# Substitutions in a minibinder against an IS3 family transposase

The surface covered by this binder consists of a short strand of the target, its neighbouring helices and the loops beside them. It mixes methionines, alanines and leucines with charged side chains and exposed backbone. The target was an IS3 family transposase from Actinomycetes, and the binder was a 66-residue miniprotein.

Target sequence: MLRRFDAIAPDVLWWGDITEIETGEGKLSLASVHDAFSRRVLGYAMGELHDASLVSAALKMAVAMRGGAVDGVIFHGDRGSEYTSETYNNLCGRLGVVQSMGCVGSALDNAAAESFHSTIKVEYIRRHRFTTRAEARLKIATWIVDFFNRYRRHSAADGLPPVEFERIINQKRAGARSRAQAA

Starting binder sequence: MTLQERFEAVKANEKVQVKVLKKEDTGVILLAVTKGTIENLINISEGETSKVLEQFVINAESLIED

At the start, the binder's third strand lay along target Tyr44 to Gly47, while its second helix rested against the target helix bearing Lys60, Met61 and Met65. All structures and effects on binding described here came from computation, not experiment. Each variant was compared with the parent sequence, meaning the best design up to that point.

## 1. K23Y

Lys23, on the binder's first strand, rested against target Thr142. Replacing it with tyrosine was predicted to be damaging, and lysine stayed. The variant could not be placed reliably on the target, so the cause is uncertain, though a rigid ring may fit here less easily than a flexible chain.

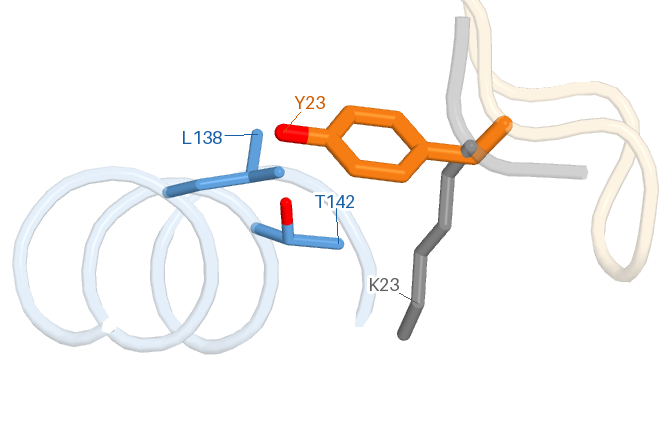
K23Y overlaid on the parent's pose, with the old side chain in gray, the new one in orange and target Leu138 and Thr142 in blue. Here and below, any dashes link polar atoms that lie close in one sampled model; some don't hold up in repeat predictions, and the text doesn't count them.

## 2. N40F

Asn40, in the binder's third strand, hydrogen-bonded to the backbone of target Tyr44 and touched Met61. Phenylalanine here was predicted to be severely damaging and was dropped. No dependable binding arrangement emerged. The ring cannot supply the amide's hydrogen bond, and it may also be too bulky.

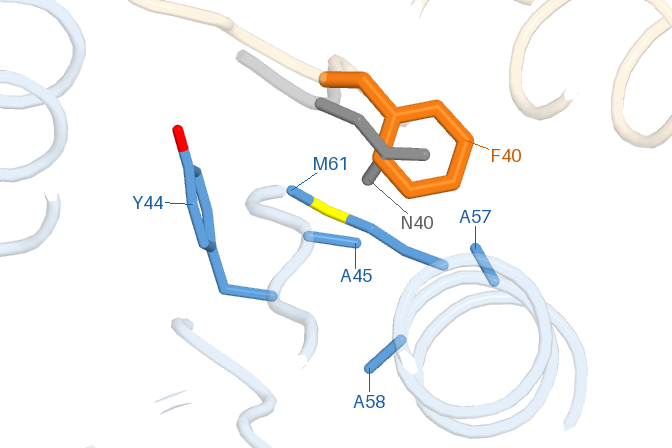
N40F among target Tyr44, Ala45, Ala57, Ala58 and Met61.

## 3. S62D

In the binder's second helix, Ser62 lay against target Lys60 and hydrogen-bonded to it through its own backbone. The substitution to aspartate was predicted to be very damaging, so serine remained. The model left the binder's position unresolved. Although an acid could in principle pair with the lysine, this spot may only have room for something small.

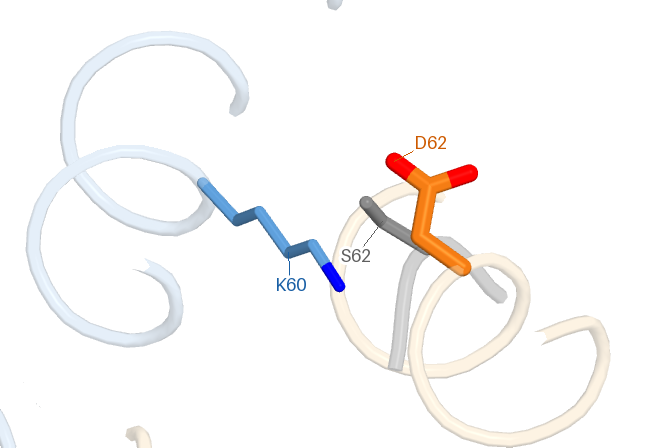
S62D superimposed on the parent's pose, beside target Lys60.

## 4. E39K

Binder Glu39, in the third strand, shared a backbone hydrogen bond with target Met46 and lay along Arg137, forming a salt bridge. Reversing its charge with lysine was predicted to do heavy damage, and the variant was discarded. It gave no trustworthy complex, plausibly because lysine suits the space beside a positive arginine poorly.

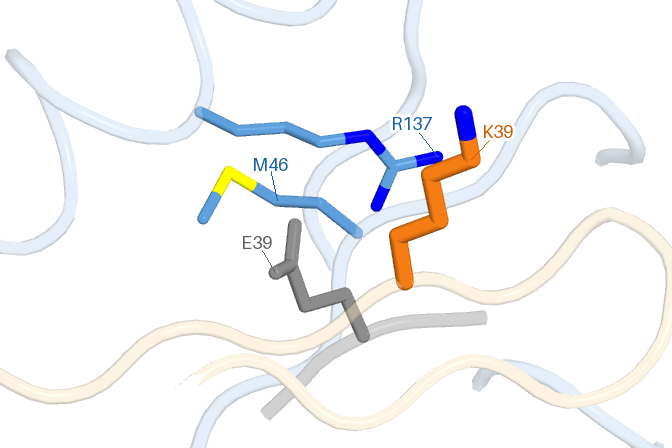
E39K with target Met46 and Arg137.

## 5. T37V

Thr37, in the loop before the binder's third strand, touched target Glu48 and made a backbone hydrogen bond to Arg137. Valine was predicted to be highly damaging and was not kept. The docking became uncertain. Because valine is nearly threonine's shape, with a methyl replacing the hydroxyl, the result suggests that the hydroxyl mattered.

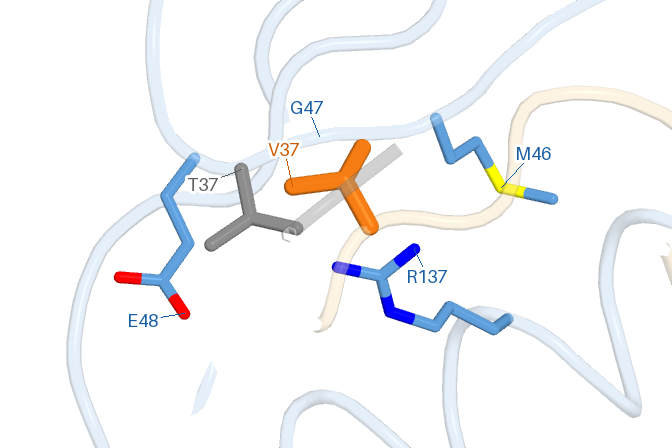
T37V laid onto the parent's pose, near target Met46, Gly47, Glu48 and Arg137.

## 6. Q55K

Gln55, on the binder's second helix, contacted target Ala64 and Met65 and hydrogen-bonded to the Met65 backbone. Lysine was predicted to be advantageous, and Q55K entered the parent sequence.

Lys55 kept both contacts without the hydrogen bond. Elsewhere, binder Asn40 settled against target Tyr44, while binder Glu39 lost its salt bridge to target Arg137. These changes do not clearly explain the gain. One possibility is that a positive charge suits the end of the target helix, where backbone carbonyls point outward.

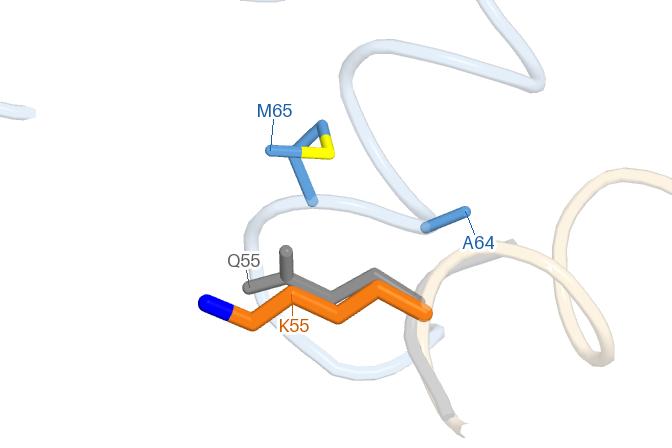
Q55K next to target Ala64 and Met65.

## 7. V28R

Val28, on the binder's second strand, only grazed target Asp146. An arginine in its place was predicted to be strongly damaging, and valine was retained. Arg28 formed a salt bridge with Asp146 but also came close to the positive target Arg150. The binder shifted, and its Asn40 no longer packed against target Tyr44. Repulsion and displacement probably outweighed the new ion pair.

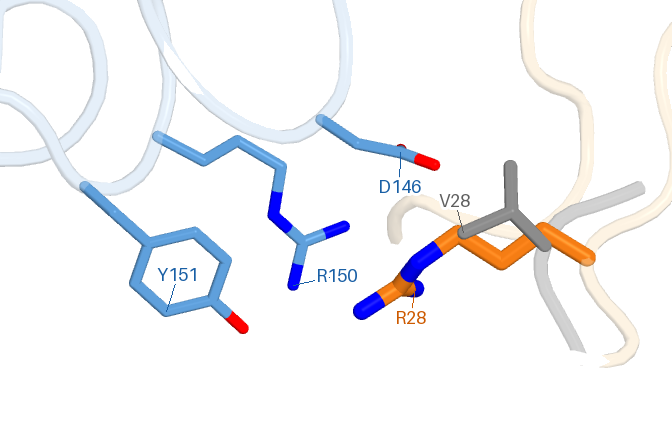
V28R with target Asp146, Arg150 and Tyr151.

## 8. K55W

Binder Lys55, lying against target Ala64 and Met65, was changed to tryptophan. The prediction was of severe damage, so lysine stayed. With no reliable complex to inspect, the reason is a guess: the broad indole may crowd the helix end, and it also gives up the charge.

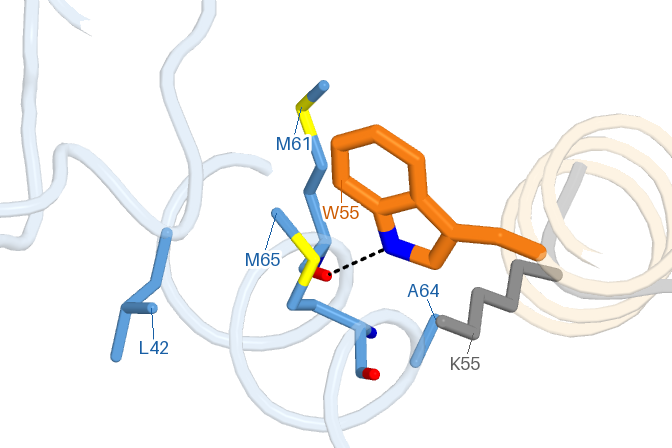
K55W near target Leu42, Met61, Ala64 and Met65.

## 9. E39A

Binder Glu39 now lacked its salt bridge, but still touched target Arg137 and paired with the Met46 backbone. Trimming it to alanine was predicted to be very damaging, and the parent sequence stood. The variant found no settled position. Since alanine can make the same backbone bond, this result and E39K together suggest a need for both glutamate's reach and its negative charge.

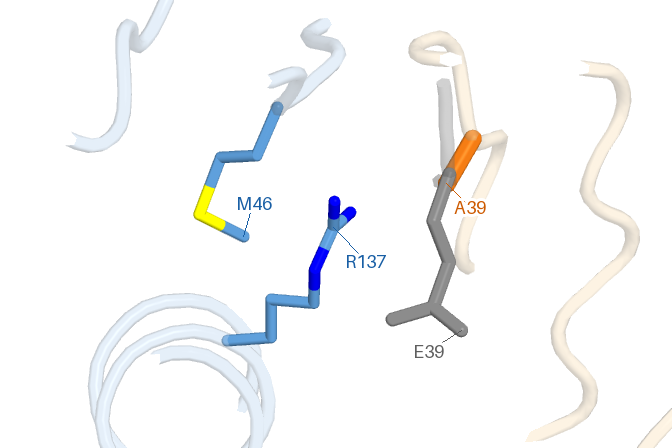
E39A overlaid on the parent's pose, with target Met46 and Arg137.

## 10. N40I

Binder Asn40 touched target Tyr44 and Met61 and still hydrogen-bonded to the Tyr44 backbone. Isoleucine was predicted to be severely damaging and was set aside. Its complex could not be modelled with confidence. Two hydrophobic residues of different size had now fared badly here, which points to the lost amide more than to bulk alone.

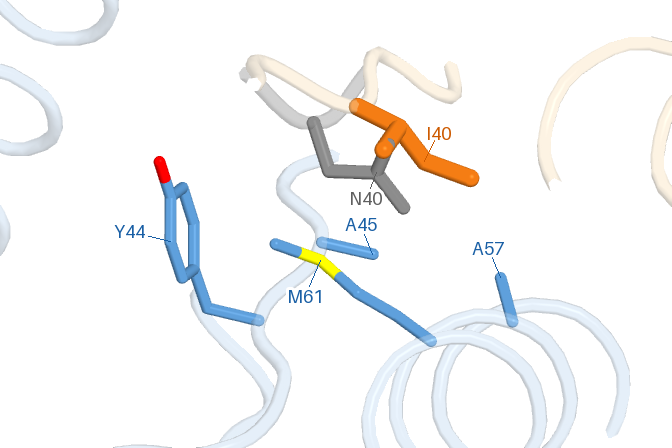
N40I among target Tyr44, Ala45, Ala57 and Met61.

## 11. I38M

Ile38, in the binder's third strand, sat against target Ser53 and Leu54. A change to methionine was predicted to be damaging, so isoleucine remained. Met38 kept Leu54 but exchanged Ser53 for Ala57. A stiff, branched side chain may fit this patch and support the strand better than a flexible one.

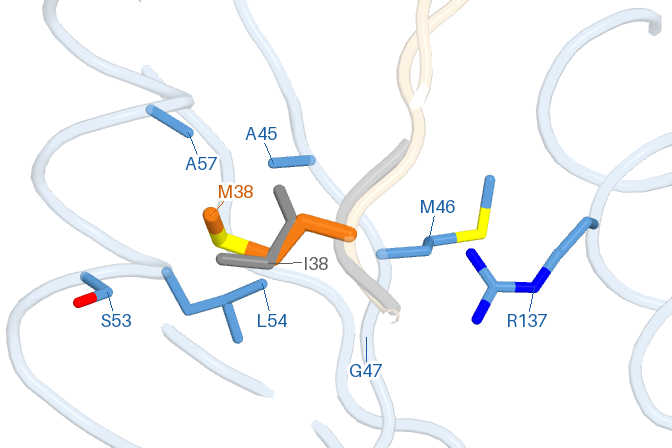
I38M with nearby target residues, including Ser53, Leu54 and Ala57.

## 12. K55N

Asparagine replaced binder Lys55, the neighbour of target Ala64 and Met65. This was predicted to be damaging and was not carried forward. Asn55 touched both residues and restored the hydrogen bond to the Met65 backbone, while binder Asn40 lost its packing against target Tyr44. Both amides tried at position 55 made that bond yet ranked below lysine, so charge may count for more here.

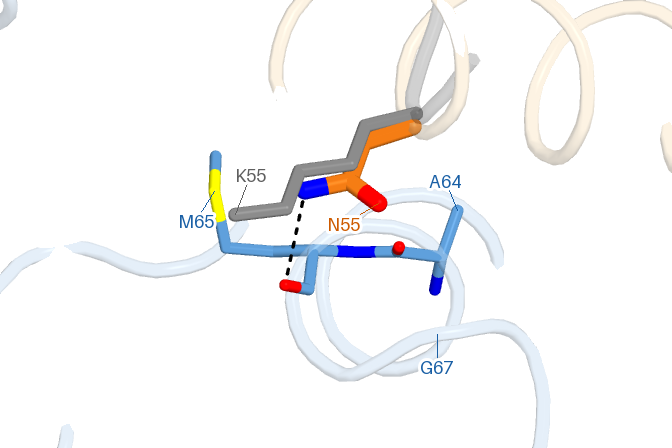
K55N beside target Ala64, Met65 and Gly67.

## 13. E48L

The binder's own Glu48 sat in a loop with no consistent contact with the target. Leucine there was predicted to be advantageous, and E48L joined Q55K in the parent sequence.

Leu48 made no lasting contact either. New packing appeared elsewhere, with binder Lys23, Val28 and Leu41 meeting target Lys139, Thr142 and Tyr44, respectively. The effect was presumably indirect, and the contacts do not reveal how it arose.

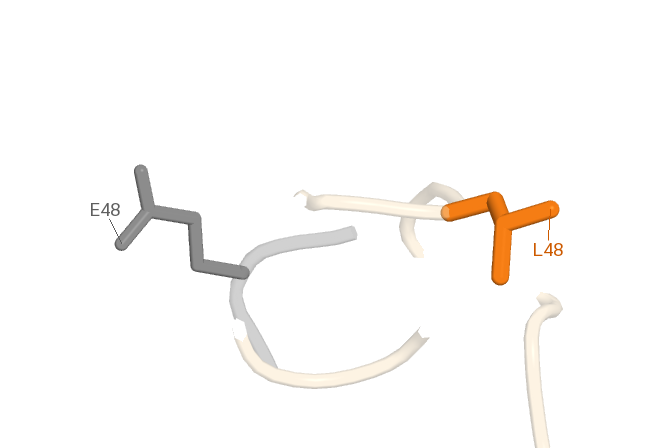
E48L with the old binder laid onto the new pose and no target residue near enough to draw.

## 14. T37N

By now binder Thr37 also hydrogen-bonded to the backbone of target Glu48, alongside its earlier contacts with Glu48 and Arg137. Asparagine was predicted to be highly damaging, and threonine stayed. Asn37 preserved the earlier contacts but missed the bond to the Glu48 backbone, and binder Asn40 stopped packing against target Tyr44. Polarity alone apparently could not replace a well-placed hydroxyl.

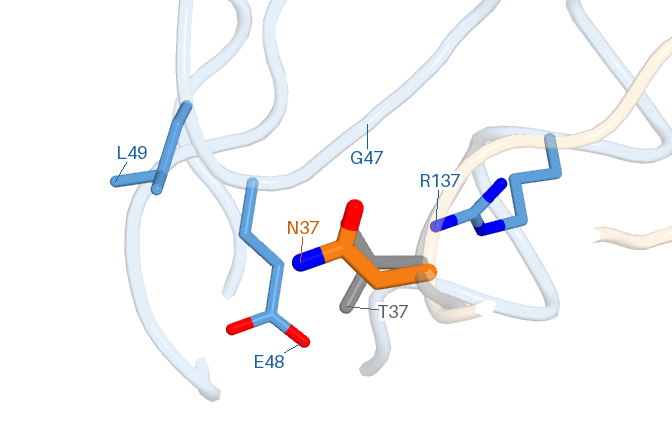
T37N with target Gly47, Glu48, Leu49 and Arg137.

## 15. T37K

The same binder threonine, bonded to target Glu48 and Arg137, was next replaced by lysine. Heavy damage was predicted, leaving the parent sequence unchanged. No convincing placement was found. Like valine and asparagine, lysine lacks the hydroxyl, and its charge may additionally repel Arg137.

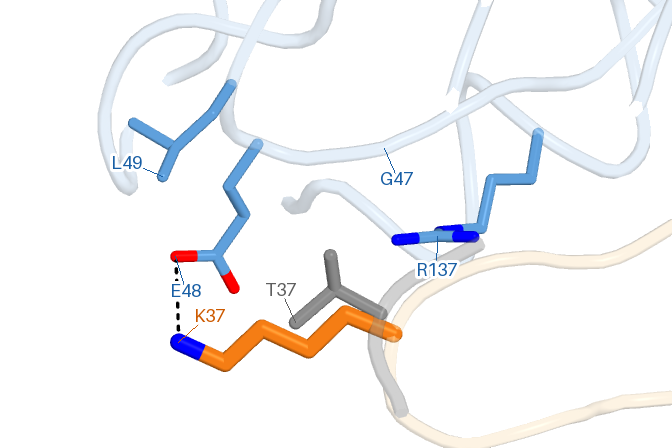
T37K near target Gly47, Glu48, Leu49 and Arg137.

## 16. L41V

Leu41, in the binder's third strand, made a backbone hydrogen bond to target Tyr44 and nestled against Tyr44 and Ala141. Shortening it to valine was predicted to be very damaging, so leucine was kept. The binding geometry became unclear. Valine favors strands, but it was probably too short to fill this space.

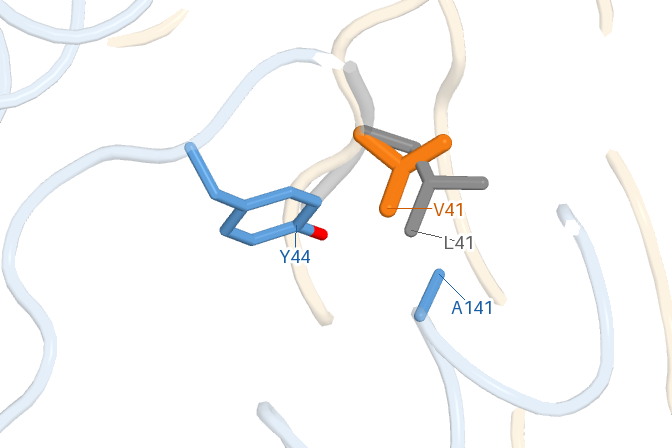
L41V with target Tyr44 and Ala141.

## 17. L30F

Leu30, on the binder's second strand, only brushed target Leu138, Thr142 and Val145. Phenylalanine was predicted to be strongly advantageous, and L30F was adopted.

Phe30 packed against all of these and against target Ala141. Binder Ile42 also reached target Met61, and binder Asp66 gained a salt bridge to target Arg94, although binder Asn40 and Leu41 lost their packing against target Tyr44. The ring likely filled a gap over a largely nonpolar helix face that leucine had left open.

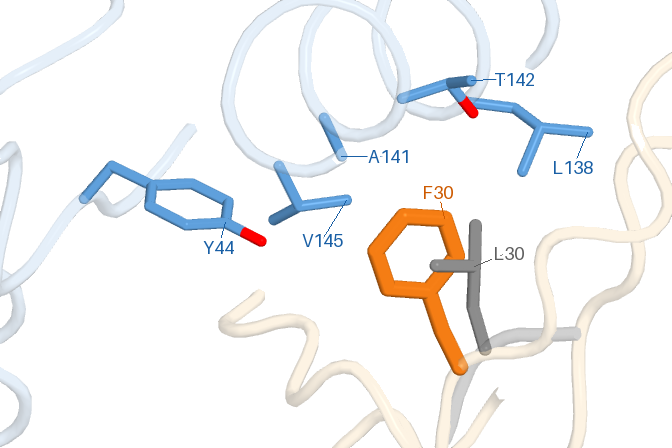
L30F among target Tyr44, Leu138, Ala141, Thr142 and Val145.

## The resulting design

The best design combined L30F/E48L/Q55K. It was predicted to bind far better than the start, and its interface was modelled with confidence.

Final binder sequence: MTLQERFEAVKANEKVQVKVLKKEDTGVIFLAVTKGTIENLINISEGLTSKVLEKFVINAESLIED

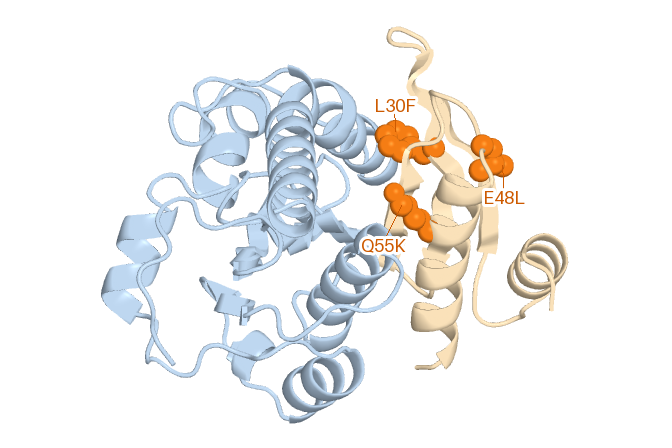
The whole final complex, with the target in pale blue, the binder in pale orange and the L30F/E48L/Q55K side chains as orange spheres.

## What this target wants from a binder

The predictions favor an interface built on binder positions 37 to 41, where every substitution tried was damaging. They prefer threonine at 37 for the target's Glu48 backbone, isoleucine at 38 against Ser53 and Leu54, glutamate at 39 beside Arg137, asparagine at 40 for the Tyr44 backbone, and leucine at 41 against Ala141.

Around that core, they favor phenylalanine at binder position 30, covering the target helix from Leu138 to Val145, and lysine at 55, near target Met65. Serine at 62 and lysine at 23 were preferred to the single alternative tried at each, and leucine at 48 helped without steadily touching the target.

The predictions argue against swapping the core's polar side chains for hydrophobic ones, shortening residues 39 or 41, and putting large rings at 23 or 55. They also disfavor positive charges near target Arg137 or Arg150, even where a salt bridge to a neighbouring acid is available.